# Fitting an antibody to an acidic site on Group-specific protein

This site on Group-specific protein mixes acidic side chains and exposed loop backbone with small nonpolar patches on strands. A binder has to cover those patches while replacing the hydrogen bonds that nearby polar groups make with water.

Target sequence: MRLEYRLNDEAKQYPALWNYADISVSEAVARMTCEYFIKEGDTYVVTATAMDPDRTAVLYVQKETFFDDPSEPTYSHIGFEIRELQGADSILIESKDVWNHEEILSSLHSDILYIQRNGMPMEFTLDSREIDEDRKCYVYYGKFTGEHR

Starting antibody Fv: VH: EVQLQESGPSLVKPSQTLSLTCSVTGDSRHFRLWSWIRKFPGNKLEYMGYISRKGNTFYHPSLKSRISITRDTSKNQHYLQLSSVTTEDTATYYCANLSNGYWGEGTLVTVSA VL: DIVLTQSPATLSVTPGDSVSLSCRASQSVSNRLHWYQQKSHESPRLLIKYANQLQSGIPSRFSGSGSGTDFTLSINSVETEDFGMYFCQQGLSEPVTFGGGTKLEIK

Here is the predicted structure of the unmutated complex.
Amino acid sequence: MRLEYRLNDEAKQYPALWNYADISVSEAVARMTCEYFIKEGDTYVVTATAMDPDRTAVLYVQKETFFDDPSEPTYSHIGFEIRELQGADSILIESKDVWNHEEILSSLHSDILYIQRNGMPMEFTLDSREIDEDRKCYVYYGKFTGEHR
Amino acid sequence: EVQLQESGPSLVKPSQTLSLTCSVTGDSRHFRLWSWIRKFPGNKLEYMGYISRKGNTFYHPSLKSRISITRDTSKNQHYLQLSSVTTEDTATYYCANLSNGYWGEGTLVTVSA
Amino acid sequence: DIVLTQSPATLSVTPGDSVSLSCRASQSVSNRLHWYQQKSHESPRLLIKYANQLQSGIPSRFSGSGSGTDFTLSINSVETEDFGMYFCQQGLSEPVTFGGGTKLEIK
């Protein structure tokens, strides 16, 4: 299917910034789930999503200022990171490199994850999600609640 | 560009609740955490806590019994409440987004009879 | 809590001198250490993020180095506008903590 990122700028008639002519439905759903998009060193906030009549997935974005973290890993295929928000920073809790988007969709779309810590599934609640094309990964930001299953 | 501004009373009596408002102007949609920090006389900085975009909170353990941080997303404001204040709570209070280095101008709150 | 110890507490210098400010963490904070400047009656200003990343709009005479437990903020050729307080802050472990500060003052 086709997917476009369009600048949310009415004066410029919402120009397409990026287009992807032939992506899987799973990738389109994963991207449409993310509030943030990183490409070429820039961070964009997704302000709205739409499906055009020709079945193009559309993400309307605004450019934002964001600080880089030079120590962050890059992935070979499709990275998936779980990161805990702590005050000024995020802490990498878990990562994997997978072959297809289907392997991460249910986790990426969930408001609550259960993450194994010392053999115990600990509750982790969603804050936000991003796709980072520069690092080839999706990031699930959240916080442990202190509860377990 | 984003600006943060603290507002509230400058004088609070002991045992009362200190209530402050942080107003955020400009595009802050990339903020994930909204923090409160205070600076005591003598230049000691203390991180008080935060509220996340989804309403999850963290409070400094020494304040956990007396602190509440809340937000109103429709007004782009977040709030600090500190109950049962003493003269030791006299400080300059800042709201901040530490991830992006945004700080308000600070507001001095004096606790005295 | 991670304790950040800044030294010296006060540093008296003449404009044009080059100086180094130390921040030592009680346990490793990796590269999650940040430097702020705060002048009288102003809010803190972020100078350096992630130990060595100079922030936009900060003069190139400022630089940062270190990792783990020992960190340094360096100012080449101090200018009169640089006098004030300097704080380090760690963002690796909750709660976020700040150092006690170094006062940079005119000699």

Nothing was measured: all structures and effects on binding were computed predictions. Numbering is sequential along each chain and follows no antibody scheme. Each candidate was made from, and compared with, the best design so far.

## 1. Light-chain R32N and Y50V

This pair was predicted to bind more weakly and was dropped. Light-chain R32, in CDR-L1, had formed salt bridges with target D69, E72 and D89. Light-chain Y50, in CDR-L2, had rested on target D69 and hydrogen-bonded to D89. The candidate could not be placed reliably, but removing a positive charge and a hydroxyl plausibly left these acids short of partners.

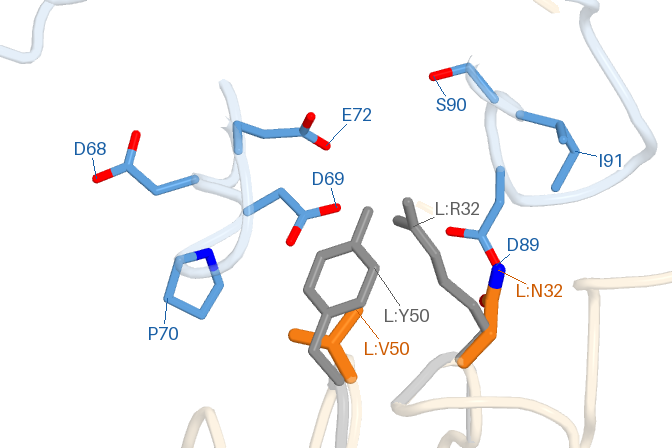
Light-chain R32N and Y50V overlaid on the earlier pose near target D69, E72 and D89, with old side chains gray, new ones orange and target residues blue. Here and below, any dashes link polar atoms that lie close in one sampled model; only those that persist from model to model count as bonds in the text.

## 2. Heavy-chain R29A and light-chain R32N

Predicted binding was weaker, so the starting design stayed. In CDR-H1, the heavy-chain R29 side chain had lain against target V45 and hydrogen-bonded to Q62, which alanine's methyl cannot do. No dependable pose emerged. Light-chain R32N was common to both candidates so far, making it a suspect without isolating it.

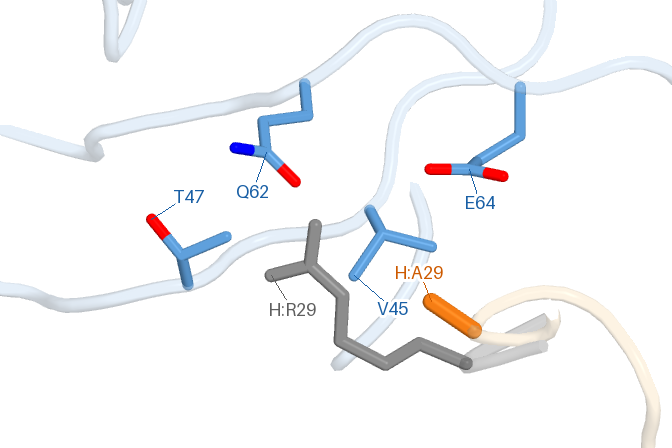
Heavy-chain R29A overlaid on the earlier pose near target V45, Q62 and E64.

## 3. Heavy-chain R53V and light-chain V96Y

The candidate was predicted to bind far more weakly and was discarded. Heavy-chain R53, in CDR-H2, had hydrogen-bonded to target Y36 and S128, while light-chain V96, in CDR-L3, sat against target G87. The new pose was uncertain. Valine lacks arginine's reach and donors, and tyrosine may have crowded the target loop.

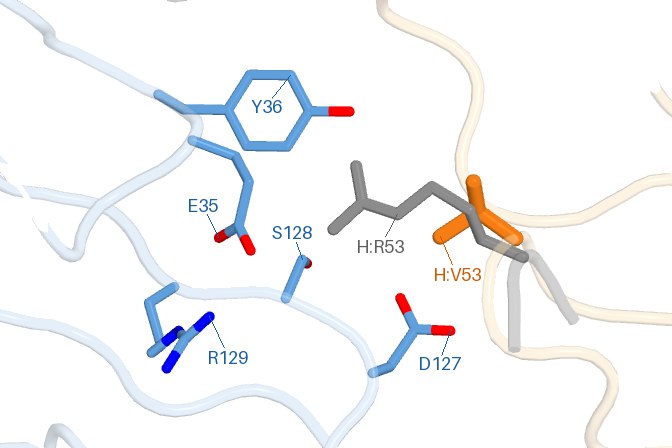
Heavy-chain R53V overlaid on the earlier pose near target Y36, D127 and S128.

## 4. Heavy-chain R32M and light-chain H34K

These mutations weakened predicted binding and were not kept. In CDR-H1, heavy-chain R32 had paired with target E130, hydrogen-bonded to S128 and leaned on Y141. In CDR-L1, light-chain H34 had hydrogen-bonded to target D89. Methionine cannot form a salt bridge, and without a trustworthy pose it was unclear whether the lysine found a partner.

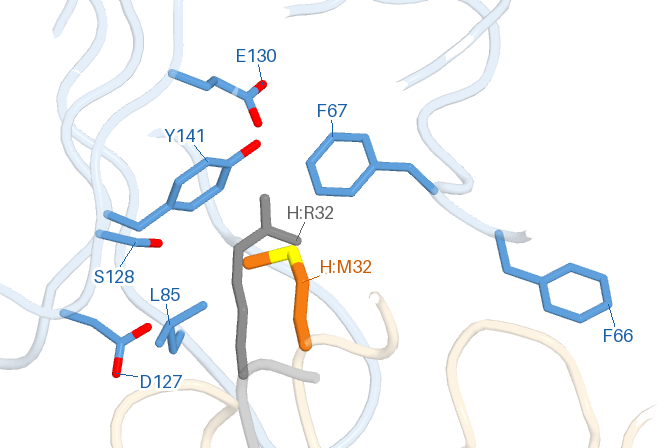
Heavy-chain R32M beside target S128, E130 and Y141.

## 5. Heavy-chain F31I

Predicted binding was essentially unchanged, and the mutation was not adopted. Phenylalanine and isoleucine alike only grazed target Y36 from this CDR-H1 position, although heavy-chain R29 lost its contact with target V45. In this pose the side chain seemed too peripheral to matter.

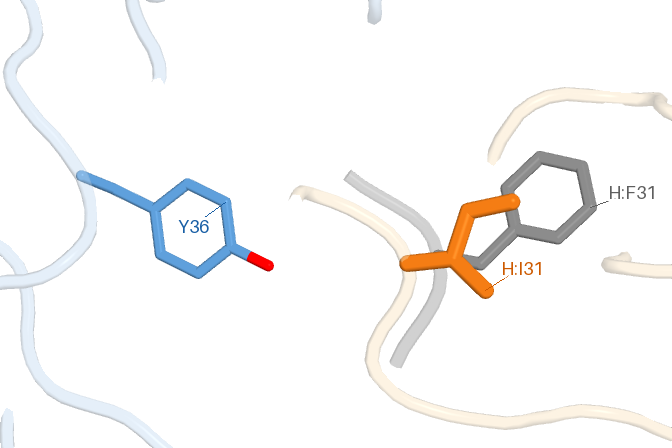
Heavy-chain F31I beside target Y36.

## 6. Heavy-chain N100R and light-chain E94D

This candidate was predicted to bind more tightly and became the best design so far. In CDR-H3, heavy-chain N100 had touched target F67, whereas arginine reached F66 and hydrogen-bonded to the T65 backbone. In CDR-L3, light-chain D94 stayed against target Q86 and exchanged glutamate's salt bridge with K143 for hydrogen bonds to Q86 and the G87 backbone.

Light-chain V96 also gained contact with target A88, while some CDR-H2 contacts lapsed. The shorter acid may have fitted the target loop better, but either mutation could have supplied the gain.

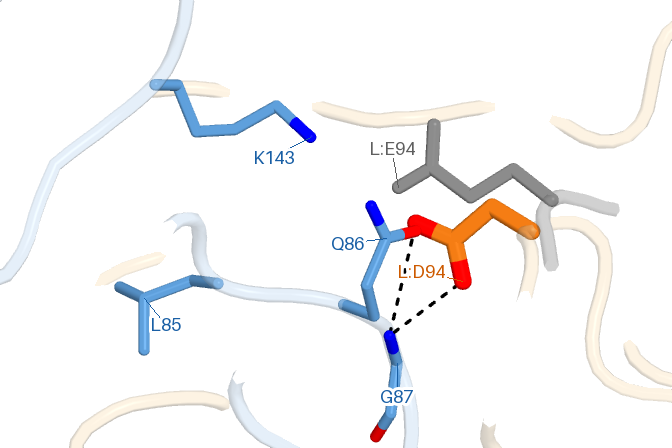
Light-chain E94D beside target Q86, G87 and K143.

## 7. Heavy-chain L98V

The candidate was predicted to bind about as tightly as before, so leucine stayed. From CDR-H3, leucine had covered target G87 and A88, and valine reached only A88. Heavy-chain S99 gained packing against target A88, while light-chain R32 lost its salt bridge with target D89. These changes apparently balanced out.

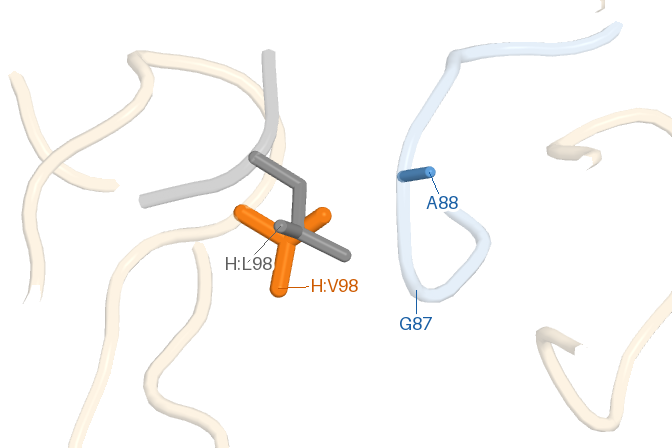
Heavy-chain L98V beside target G87 and A88.

## 8. Heavy-chain L98Y and light-chain Y50F

Much weaker binding was predicted, and both mutations were dropped. Phenylalanine removed the hydroxyl with which light-chain Y50 could bond to target D89. Tyrosine put a large ring where heavy-chain L98 had met target G87 and A88. With no reliable pose, crowding and a lost hydrogen bond both remained possible causes.

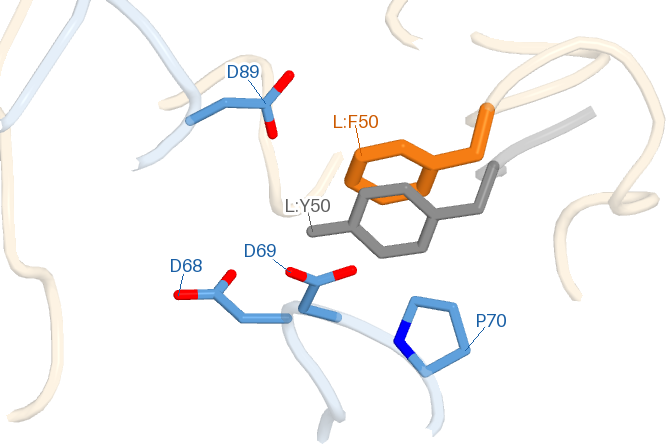
Light-chain Y50F beside target D69 and D89.

## 9. Heavy-chain R29I, H30R and K54G with light-chain G91V

Together these were predicted to bind more tightly, and all were carried forward. The pose shifted. Heavy-chain I29 made no lasting contact, but heavy-chain R30, replacing a histidine that had bonded to target E64, took over the former arginine's backbone hydrogen bond to target Y36 and its packing against V45. Heavy-chain F31 settled onto target Y36, T43 and Y44, while heavy-chain R32 lost its bond to target S128.

Heavy-chain G54 bonded through its backbone to target D127, where lysine had only packed, and light-chain V91 turned glycine's glancing approach into packing against target A88. Reseating CDR-H1 may have helped, though no mutation was tested separately.

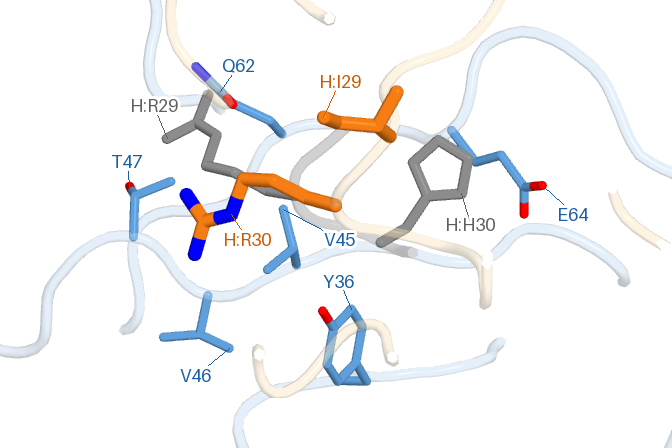
Heavy-chain H30R and R29I beside target Y36, V45, Q62 and E64.

## 10. Heavy-chain R30G, S52P and L98M with light-chain L92R

Predicted binding fell sharply, and the set was discarded. Glycine removed the heavy-chain R30 side chain that covered target V45, and proline removed the heavy-chain S52 hydroxyl, at a position that had bonded to target D127. Heavy-chain L98 had rested on target A88, while light-chain L92 only skimmed target Q86 and I91. The new pose was too uncertain to assign blame.

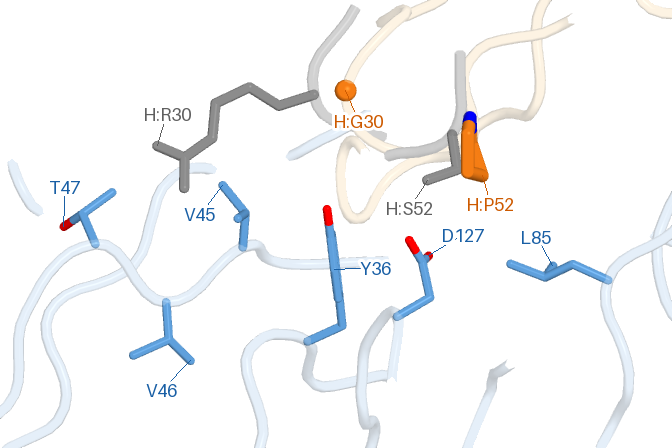
Heavy-chain R30G and S52P beside target Y36, V45 and D127.

## 11. Heavy-chain R30F and F31H

The pair was predicted to bind more weakly and was not kept. Heavy-chain F30 lost arginine's hold on target Y36 and V45. Heavy-chain H31 touched target F66 instead of the broad patch around Y36, T43 and V45. Heavy-chain R32 traded its salt bridge with target E64 for others with D68 and E130, which apparently did not make up for the lost packing.

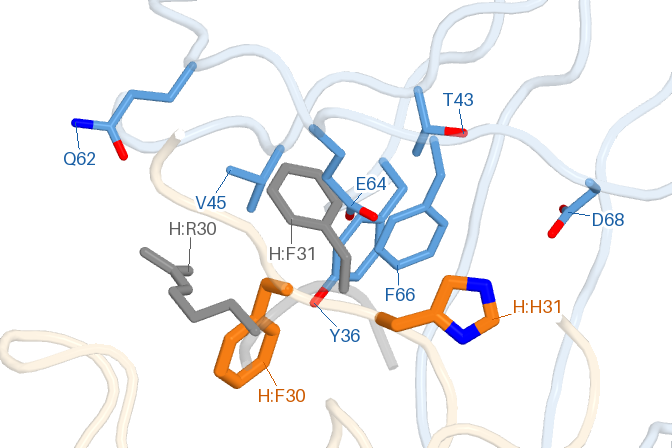
Heavy-chain F31H and R30F beside target Y36, T43, V45 and F66.

## 12. Heavy-chain R53F and G55N

Weaker predicted binding ruled out these CDR-H2 mutations. Heavy-chain R53 had packed against target Y36 and Y141, hydrogen-bonded to S128 and paired with E130. Phenylalanine offered only packing, against target E35, Y36 and S128. Heavy-chain position 55 hardly reached target D127 as either residue, so the loss of arginine's polar contacts seemed the likelier cause.

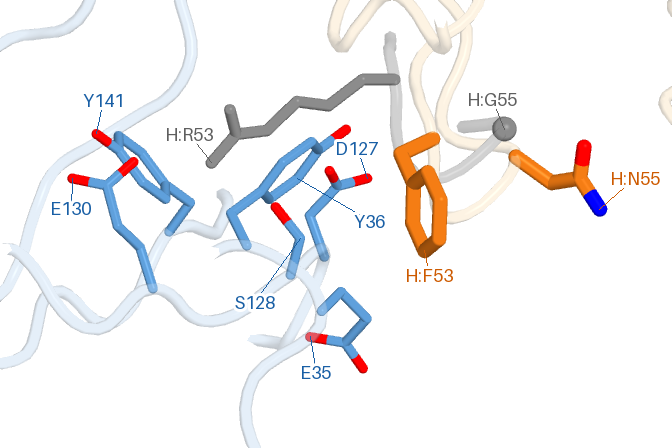
Heavy-chain R53F and G55N beside target Y36, D127, S128 and E130.

## 13. Heavy-chain F31I

This mutation was predicted to bind more tightly and was carried forward. Phenylalanine had spread across target Y36, T43 to V45, K63 and E64, whereas isoleucine sat on Y36, T43, E64 and T65. Target E64 gained packing from heavy-chain S28 and was relieved of the nearby negative charge of heavy-chain D27, though it lost its salt bridge with heavy-chain R32. Heavy-chain S99 and light-chain R32 gained hydrogen bonds to target D89.

The same mutation had been neutral in candidate 5. The shift in candidate 9 had since brought this position onto the target, where a more compact side chain probably let its neighbours settle better.

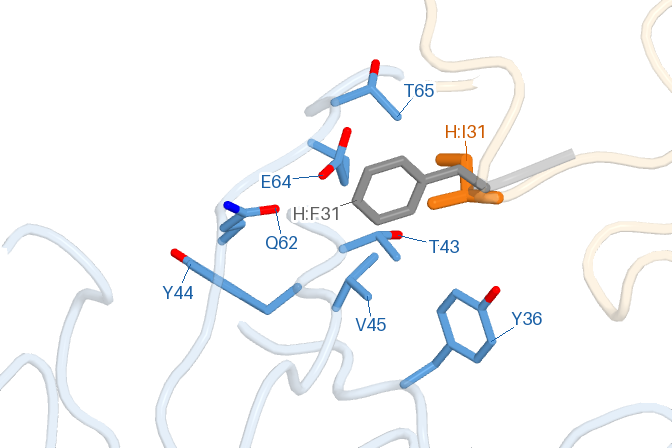
Heavy-chain F31I beside target Y36, T43, E64 and T65.

## 14. Heavy-chain S28K and light-chain D94T

Predicted to bind far more weakly, this candidate was dropped. Heavy-chain K28 still touched target E64, but lost serine's hydrogen bond and formed no salt bridge. Light-chain D94 had by now bonded to target Q86 and G87 and paired with K143, whereas threonine merely brushed L85 and Q86. Hydrogen bonds to target D89 also disappeared, suggesting a looser grip on that whole loop.

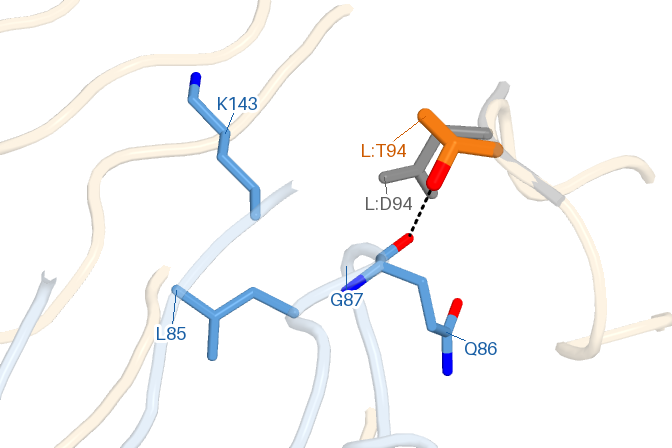
Light-chain D94T beside target Q86, G87 and K143.

## 15. Heavy-chain I31M, R53D and R100I with light-chain K49H

The model predicted much weaker binding, and none was retained. In a shifted pose, heavy-chain M31 and D53 scarcely met the target. The aspartate replaced the partner of target E130 with a like charge, a plausible source of repulsion. In the framework, light-chain H49 touched target F67 and gave up lysine's salt bridge with D89. Heavy-chain position 100 was by now marginal as either residue.

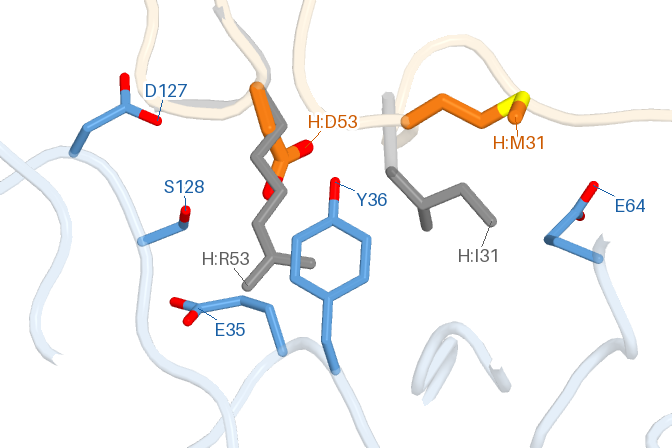
Heavy-chain R53D and I31M near target Y36, E64 and S128, with the old binder overlaid on the new pose.

## 16. Heavy-chain R30L, L33F and G54V with light-chain L92A

This set was predicted to bind far more weakly and was set aside. Leucine could not reproduce the side-chain hydrogen bonding of heavy-chain R30, which had reached target Q62. Heavy-chain L33 and G54 had lain against target G87 and D127 respectively, where added bulk may not have fitted. Light-chain L92 had been peripheral. No credible pose was available to check these readings.

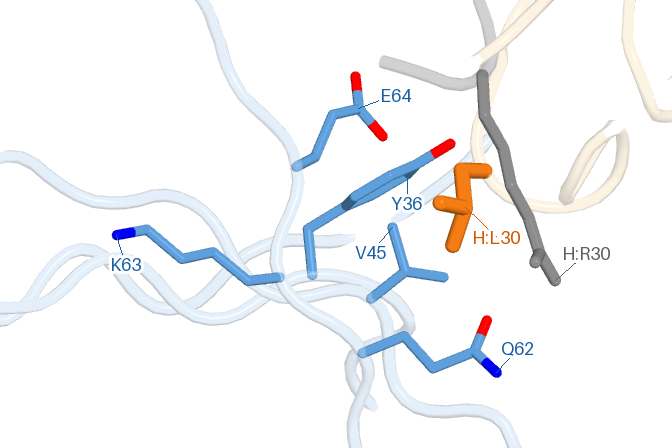
Heavy-chain R30L beside target Y36, V45 and Q62.

## 17. Heavy-chain D27S and Y50W

Binding was predicted to be far weaker, and the pair was rejected. Heavy-chain position 27 remained at the fringe, near target T65. In CDR-H2, heavy-chain W50 kept tyrosine's contact with target G87 and added L85, but heavy-chain I31 came off target Y36 and T43. The larger ring may have displaced the binder, although other contacts were gained and the size of the loss was not well explained.

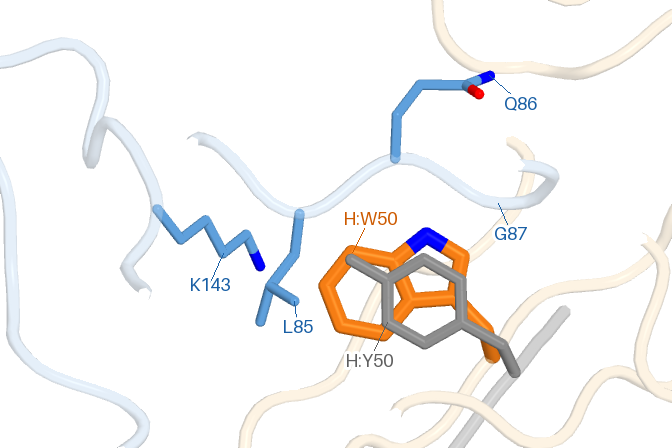
Heavy-chain Y50W beside target L85, G87 and K143.

## The resulting design

Candidate 13 was the best overall, predicted to bind far more tightly than the start through a confidently modelled interface. It carried heavy-chain R29I, H30R, F31I, K54G and N100R with light-chain G91V and E94D.

Final sequence: VH: EVQLQESGPSLVKPSQTLSLTCSVTGDSIRIRLWSWIRKFPGNKLEYMGYISRGGNTFYHPSLKSRISITRDTSKNQHYLQLSSVTTEDTATYYCANLSRGYWGEGTLVTVSA VL: DIVLTQSPATLSVTPGDSVSLSCRASQSVSNRLHWYQQKSHESPRLLIKYANQLQSGIPSRFSGSGSGTDFTLSINSVETEDFGMYFCQQVLSDPVTFGGGTKLEIK

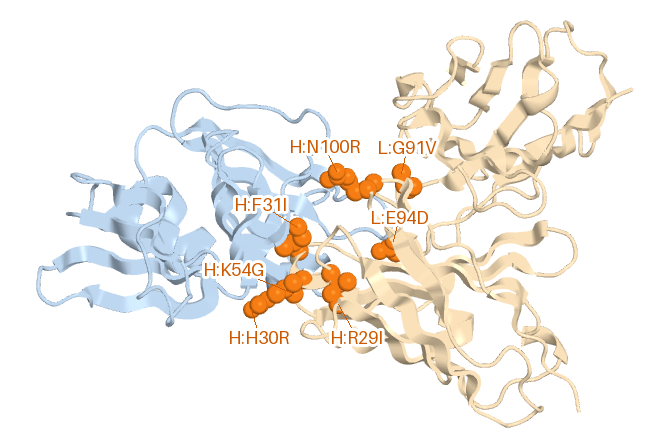
The whole final complex, with the target pale blue, the binder pale orange and side chains that differ from the start as orange spheres.

## What the predictions favored

Around the target loop from Q86 to D89, the predictions favored moderate nonpolar side chains edged by polar ones. Heavy-chain L33, Y50 and L98 and light-chain V91 and V96 covered target G87 and A88. A short acid at light-chain 94 engaged target Q86, G87 and K143. Target D89 was met by donors and positive charge from light-chain R32, K49 and Y50 and heavy-chain S99.

On the strands, they favored arginine at heavy-chain 30 for target V45 and Q62, and at heavy-chain 53 for target Y36, S128, E130 and Y141. Small residues at heavy-chain 52 and 54 bonded to target D127, and heavy-chain S28 to target E64. Isoleucine at heavy-chain 31 was the only gain traced to a single mutation, and it helped only once that position lay against target Y36 and T43.

The predictions disfavored replacing those arginines, removing the acid at light-chain 94, stripping partners from target D89, and adding larger aromatic rings beside target G87 and A88. These cautions came from combined mutations, so each remained an inference.